Biochemist: The target is the sulfur relay protein TusB from Vibrio: MLHIIKTIDAIEDSLLFSHLDDQFILVEDAVYGLISQKVLNGPIKDHLDHCYALAQDVQARGLDVQSIFKSQLVDFDAFVGLTEMHIQTMTWE

The starting minibinder is: SRREEVEEALEELEEALEEIKRRNIRYDDTPELRALFRRAARAFKRAEEALSEDIPESVRRRADRLFAEFHRRFLDFVAGNGTVRRN

Structural biologist: All structures and binding outcomes here are computed predictions, with no experimental measurement behind them.

Biochemist: How does a candidate with Phe44→Asn in the binder's helix 2 and Phe70→His in helix 3 fare?

Structural biologist: Both phenylalanines rest on target Phe76, and Phe44 also meets target Gln56. The candidate is inferior by the score, so the start remains our reference, the best design so far. His70 keeps its contact, but Asn44 only grazes its partners. This patch probably prefers nonpolar neighbors.

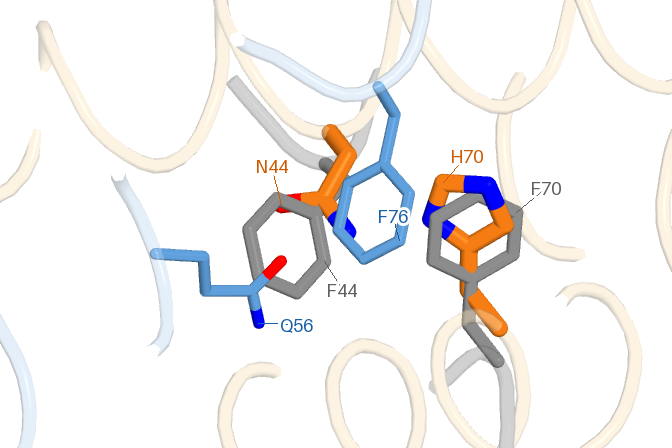
Phe44→Asn and Phe70→His near target Gln56 and Phe76, with old side chains gray, new ones orange and target residues blue. Only one of the repeated predictions is pictured each time, with dashes for its possible hydrogen bonds; the description keeps to bonds found in a majority of the models.

Biochemist: What about Ala41→His with Phe44→Tyr?

Structural biologist: Ala41, also in helix 2, shares target Phe76 with Phe44. The pair is predicted to be very harmful. His41 hydrogen-bonds to target Asp77, but binder Arg38 loses its salt bridge there, and Tyr44 leaves target Gln56. The larger residues may crowd the helix.

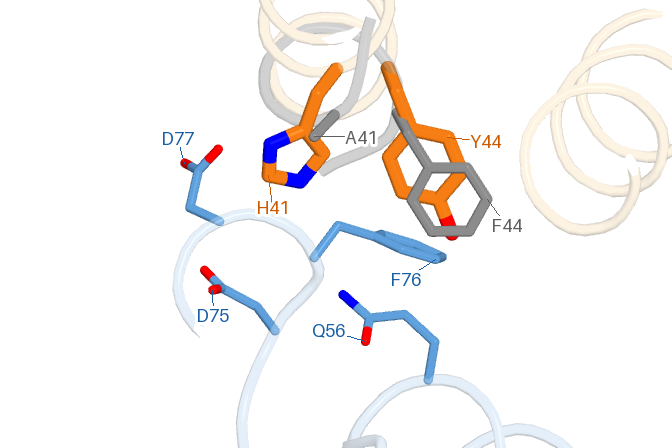
Ala41→His and Phe44→Tyr beside target Gln56, Phe76 and Asp77.

Biochemist: And Phe44→Tyr with Ala79→Val?

Structural biologist: Ala79, late in helix 3, hydrogen-bonds through its backbone to target Thr89. By the score, this candidate is inferior. Tyr44 keeps both its partners, while Val79 loses that bond, perhaps because a branched side chain fits the helix end poorly.

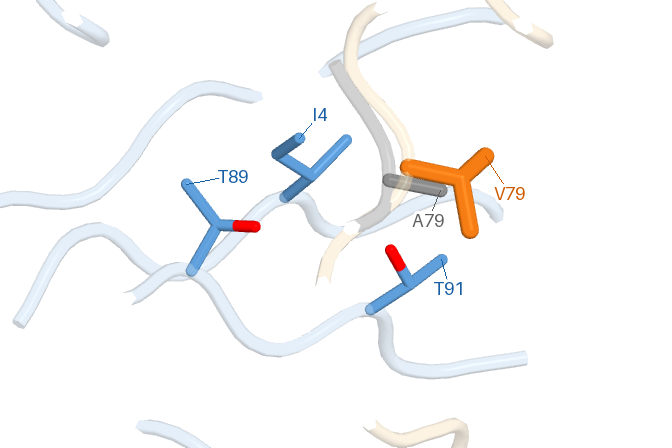
Ala79→Val with target Ile4, Thr89 and Thr91.

Biochemist: What do the loop substitutions Gly82→Gln and Asn87→Gln do?

Structural biologist: Gly82 pairs its backbone with target Thr91, and Asn87 has no regular partner. They are predicted to be harmless, with no gain, so the reference stands. Gln82 keeps the bond, which needs no particular side chain, and Gln87 stays free.

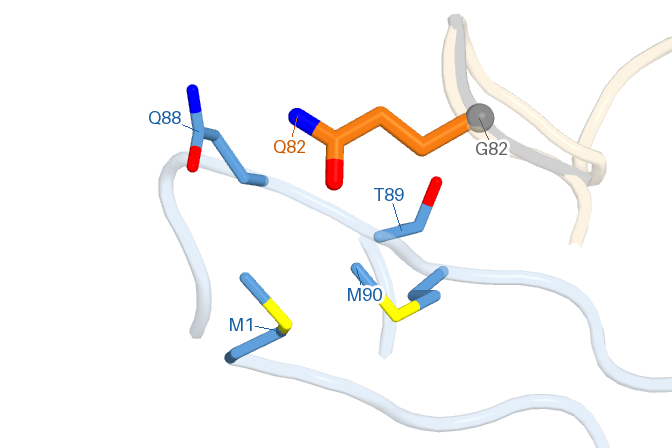
Gly82→Gln near target Gln88, Thr89 and Met90.

Biochemist: How about Phe67→Met and Val78→Leu, both in helix 3?

Structural biologist: Phe67 makes no lasting target contact. Val78 sits against target Ile4, Phe79 and Thr83, with a backbone bond to target Thr89. This candidate is superior by the score and becomes the reference. Leu78 keeps the three packing partners but drops the bond, Met67 stays unengaged, and binder Arg34 and Arg38 each lose a salt bridge. Leucine may fill the hydrophobic site better, though either substitution could be responsible.

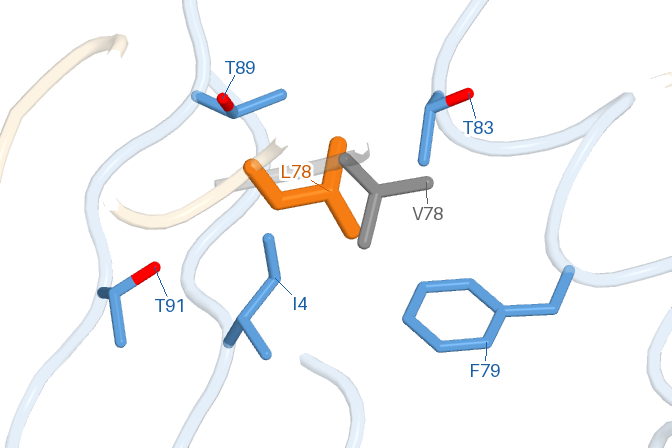
Val78→Leu among target Ile4, Phe79 and Thr83.

Biochemist: On that reference, what comes of Phe74→Tyr and Arg85→Met?

Structural biologist: Phe74, in helix 3, covers target Phe76, Phe79, Val80 and Thr83. Arg85, in the binder's strand, forms a salt bridge with target Glu93. The result is far inferior by the score. Tyr74 adds a hydrogen bond to target Thr83. The strand shifts register, placing Met85 on target Met90 and Trp92 without the bridge. Burying a hydroxyl or removing the charge could be the cost.

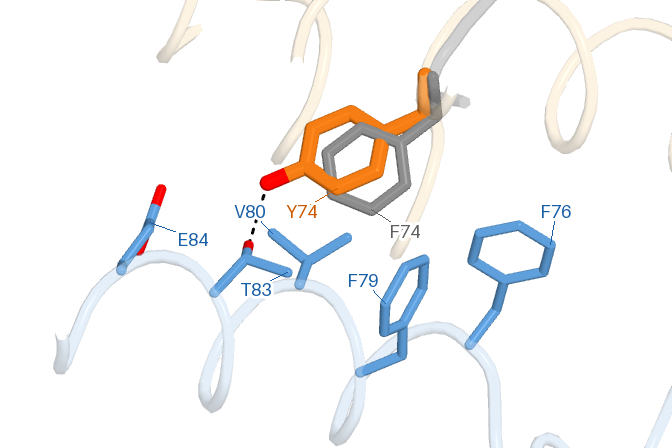
Phe74→Tyr against target Phe76, Phe79, Val80 and Thr83.

Biochemist: And Arg38→Gln with Phe74→Leu?

Structural biologist: Arg38, in helix 2, pairs its charge with target Glu84, while Phe74 covers that same patch. These substitutions are predicted to be strongly harmful. Gln38 replaces the salt bridge with a hydrogen bond, and Leu74 no longer reaches target Thr83. Weaker charge attraction and thinner packing may both contribute.

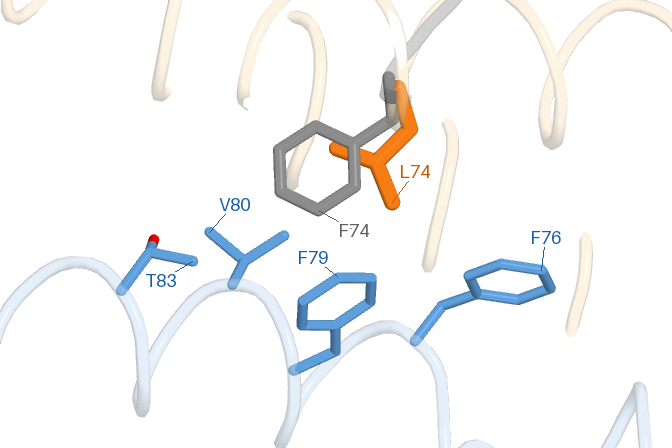
Phe74→Leu against target Phe76, Phe79, Val80 and Thr83.

Biochemist: What happens with Ala41→Lys and Leu75→Asn?

Structural biologist: Ala41 now only brushes target Phe76, Asp77 and Val80. Leu75, in helix 3, lies against target Val27, Glu28 and Phe79. The score marks this candidate as far inferior. It cannot be placed reliably on the target, so there are no new contacts to read. Crowding at 41 or lost hydrophobic surface at 75 are only guesses.

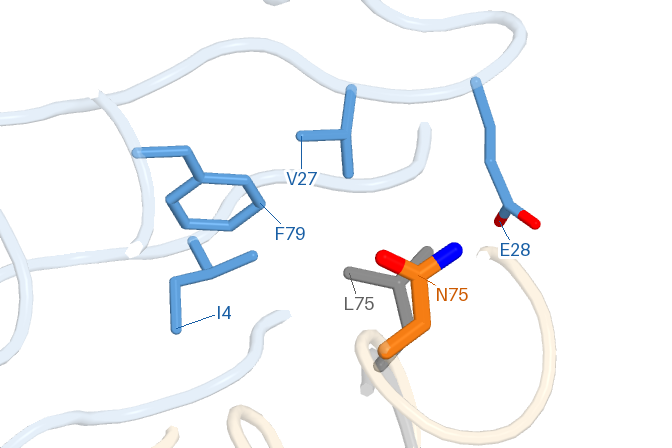
Leu75→Asn, laid onto the reference's pose, near target Val27, Glu28 and Phe79.

Biochemist: What about Asn81→Gly and Gly82→Asn, where helix 3 ends?

Structural biologist: Asn81 skims target Thr89, and Gly82 bonds to the backbone of target Thr91. The swap is predicted to be very harmful. Asn82 keeps that bond and adds one to target Thr89, but binder Leu78 loses target Ile4. Moving the flexible glycine may distort the link to the strand.

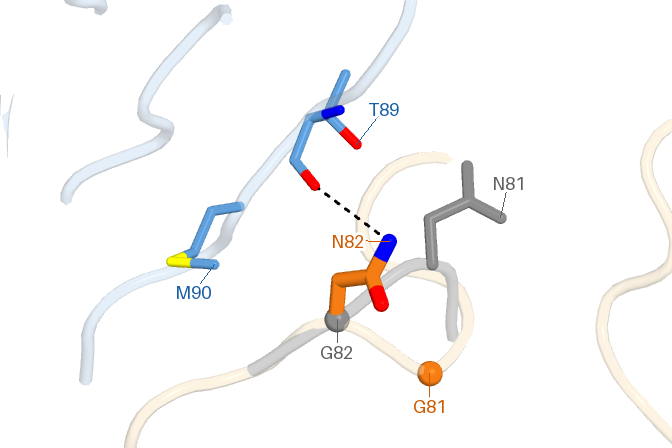
Asn81→Gly and Gly82→Asn beside target Thr89 and Met90.

Biochemist: How do Leu75→Ile and Arg86→Ala fare?

Structural biologist: Leu75 touches target Val27, Glu28 and Phe79. Arg86, in the strand, meets target Asp9 and Ala10 and forms a salt bridge with target Asp13. Together they are far inferior by the score. Ile75 trades target Glu28 for Lys6. Ala86 keeps a backbone bond to target Glu93 but loses both aspartates. The missing charge or isoleucine's different shape could explain it.

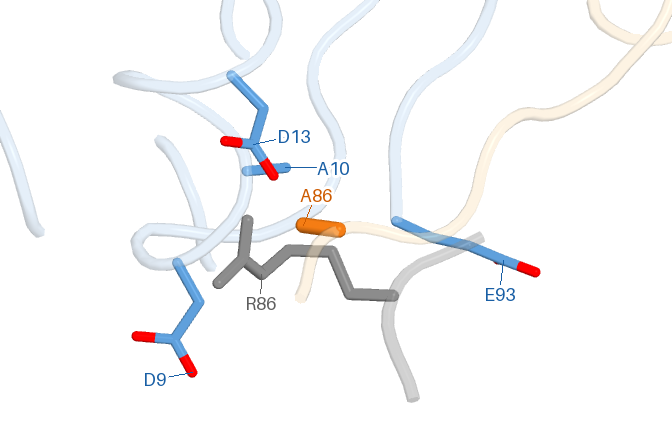
Arg86→Ala with target Asp9, Ala10, Asp13 and Glu93.

Biochemist: And Glu48→Asp with Leu75→Tyr?

Structural biologist: Glu48, in helix 2, hardly reaches target Gln59, and Leu75 has the same three partners. This pair is predicted to be harmful. Asp48 changes little, while Tyr75 gives up target Val27 and Glu28 for Lys6. Binder His71 also loses target Asp57, suggesting that the ring disturbs its neighbor.

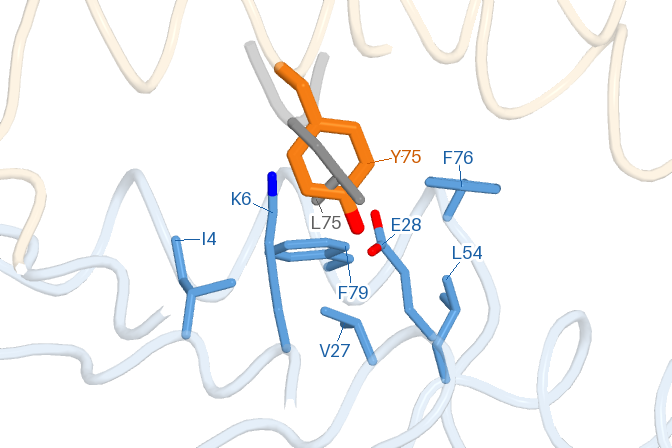
Leu75→Tyr among target Lys6, Val27, Glu28 and Phe79.

Biochemist: What do Ala41→Asn and Leu78→Ala do?

Structural biologist: Ala41 makes only glancing contact around target Phe76, whereas Leu78 nestles against target Ile4, Phe79 and Thr83. By the score the candidate is far inferior, and no dependable bound arrangement emerges. Alanine plausibly leaves the hydrophobic site underfilled, though Asn41 may share the blame.

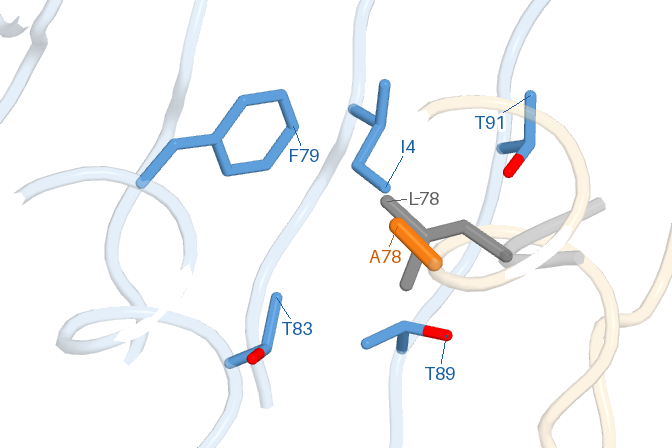
Leu78→Ala near target Ile4, Phe79 and Thr83.

Biochemist: How about Met67→Phe with His71→Tyr?

Structural biologist: Met67 has no consistent partner. His71, in helix 3, hydrogen-bonds to target Asp57 and touches target Phe76. The combination is predicted to be harmful. Tyr71 keeps both and adds target Leu54 and the Glu28 backbone, but binder Phe74 loses target Phe76 and binder Leu75 loses target Val27. The bigger ring may gain contacts at its neighbors' expense.

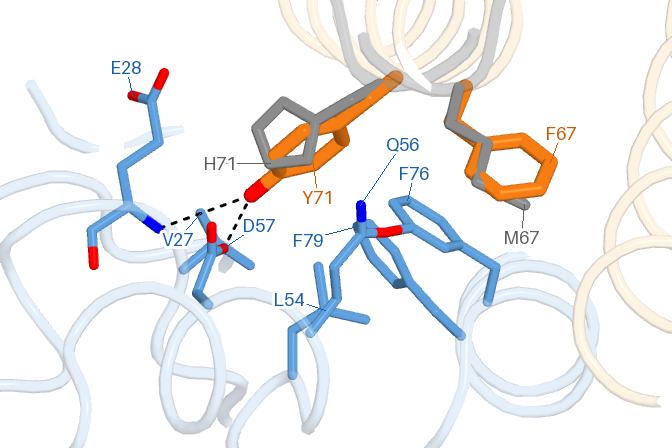
His71→Tyr and Met67→Phe with target Glu28, Leu54, Asp57 and Phe76.

Biochemist: And Ser52→Asp with Thr83→Ser?

Structural biologist: Ser52 is in a loop without stable target contact, while the binder's Thr83, in the strand, touches target Thr91 and Glu93. This candidate is inferior by the score. Ser83 retains only Thr91, and binder Arg85 loses its salt bridge to Glu93. Threonine's branching may help hold the strand extended.

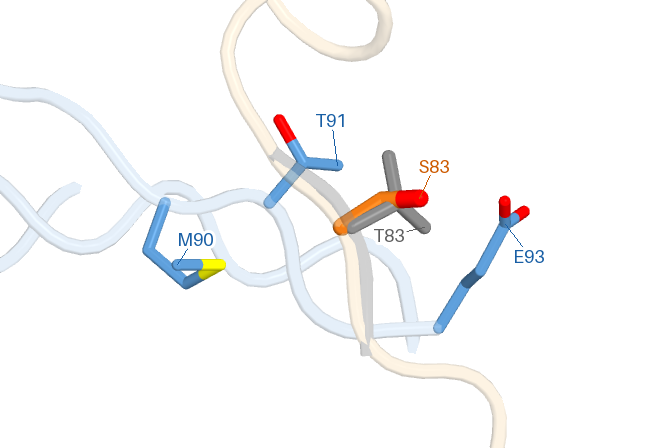
Binder Thr83→Ser beside target Met90, Thr91 and Glu93.

Biochemist: What comes of Tyr27→Gly and Phe44→Leu?

Structural biologist: Tyr27 is a loop residue with no persistent target contact, and Phe44 lies on target Gln56 and Phe76. The pair is predicted to be helpful, and this candidate becomes the reference. Leu44 keeps Phe76, binder Met67 picks up Gln56, and binder Arg38 regains its bridge to target Asp77. The binder's Thr83 now pairs its backbone with target Thr89. Leucine may keep the patch nonpolar while letting the helices settle, but its effect cannot be separated from that of Gly27.

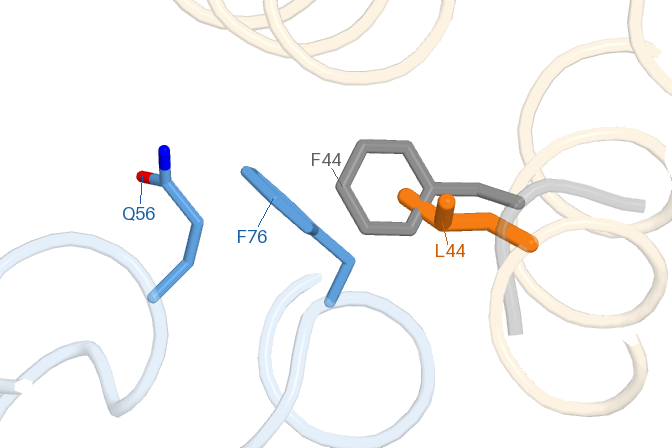
Phe44→Leu near target Gln56 and Phe76.

Biochemist: What about Arg34→Gln and Arg42→Asp in helix 2?

Structural biologist: Arg34 hydrogen-bonds to target Thr83, and Arg42 forms a salt bridge with target Asp77. The score is essentially unchanged, so the reference stays. Gln34 preserves the hydrogen bond, while Asp42 puts a negative charge near Asp77. The contacts do not explain why that is tolerated.

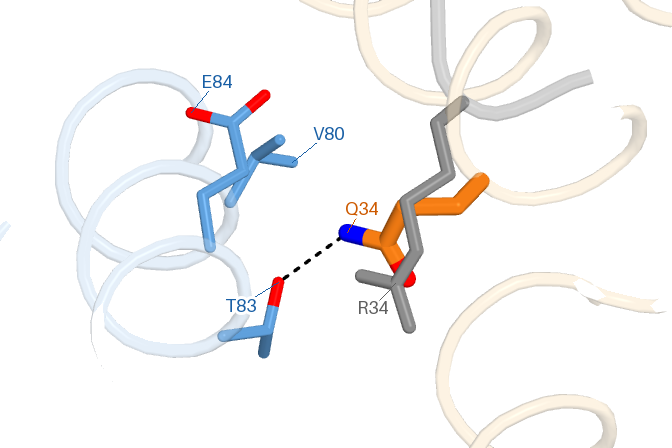
Arg34→Gln with target Val80, Thr83 and Glu84.

Biochemist: Which design is best overall?

Structural biologist: The one carrying Tyr27→Gly, Phe44→Leu, Phe67→Met and Val78→Leu. It is far superior to the start by the score, with a confidently predicted interface. Its sequence is: SRREEVEEALEELEEALEEIKRRNIRGDDTPELRALFRRAARALKRAEEALSEDIPESVRRRADRLMAEFHRRFLDFLAGNGTVRRN

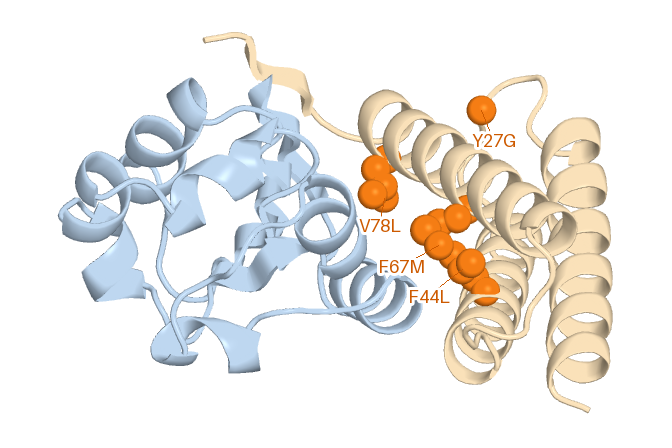
The whole final complex, with the target pale blue, the binder pale orange and side chains that differ from the start as orange spheres.

Biochemist: So what does this target want from a binder?

Structural biologist: The predictions favor well-fitted nonpolar side chains over target Phe76, Phe79, Val80, Ile4 and Val27. The binder supplies Leu44, Met67, Phe70, Phe74, Leu75 and Leu78, with a small Ala41 alongside. Around them, binder His71 hydrogen-bonds to target Asp57, and binder Arg38 and Lys45 meet the target's acidic Asp77, Glu84 and Asp75. The arginines at binder positions 34 and 42 appear replaceable.

The models also favor a strand that pairs with the backbone of target Thr89, Thr91 and Glu93. Its register can vary: in the best design, binder Thr83, Arg85 and Asn87 make those bonds.

Because the substitutions come in pairs, each warning is an inference. The predictions argue against larger polar residues at binder position 41, asparagine or tyrosine at 44, shrinking 78, replacing His71, Phe74 or Leu75, moving the glycine from 82 to 81, and removing the strand's threonine or arginines. An added hydrogen bond is no assurance of better predicted binding, especially when nearby packing is lost.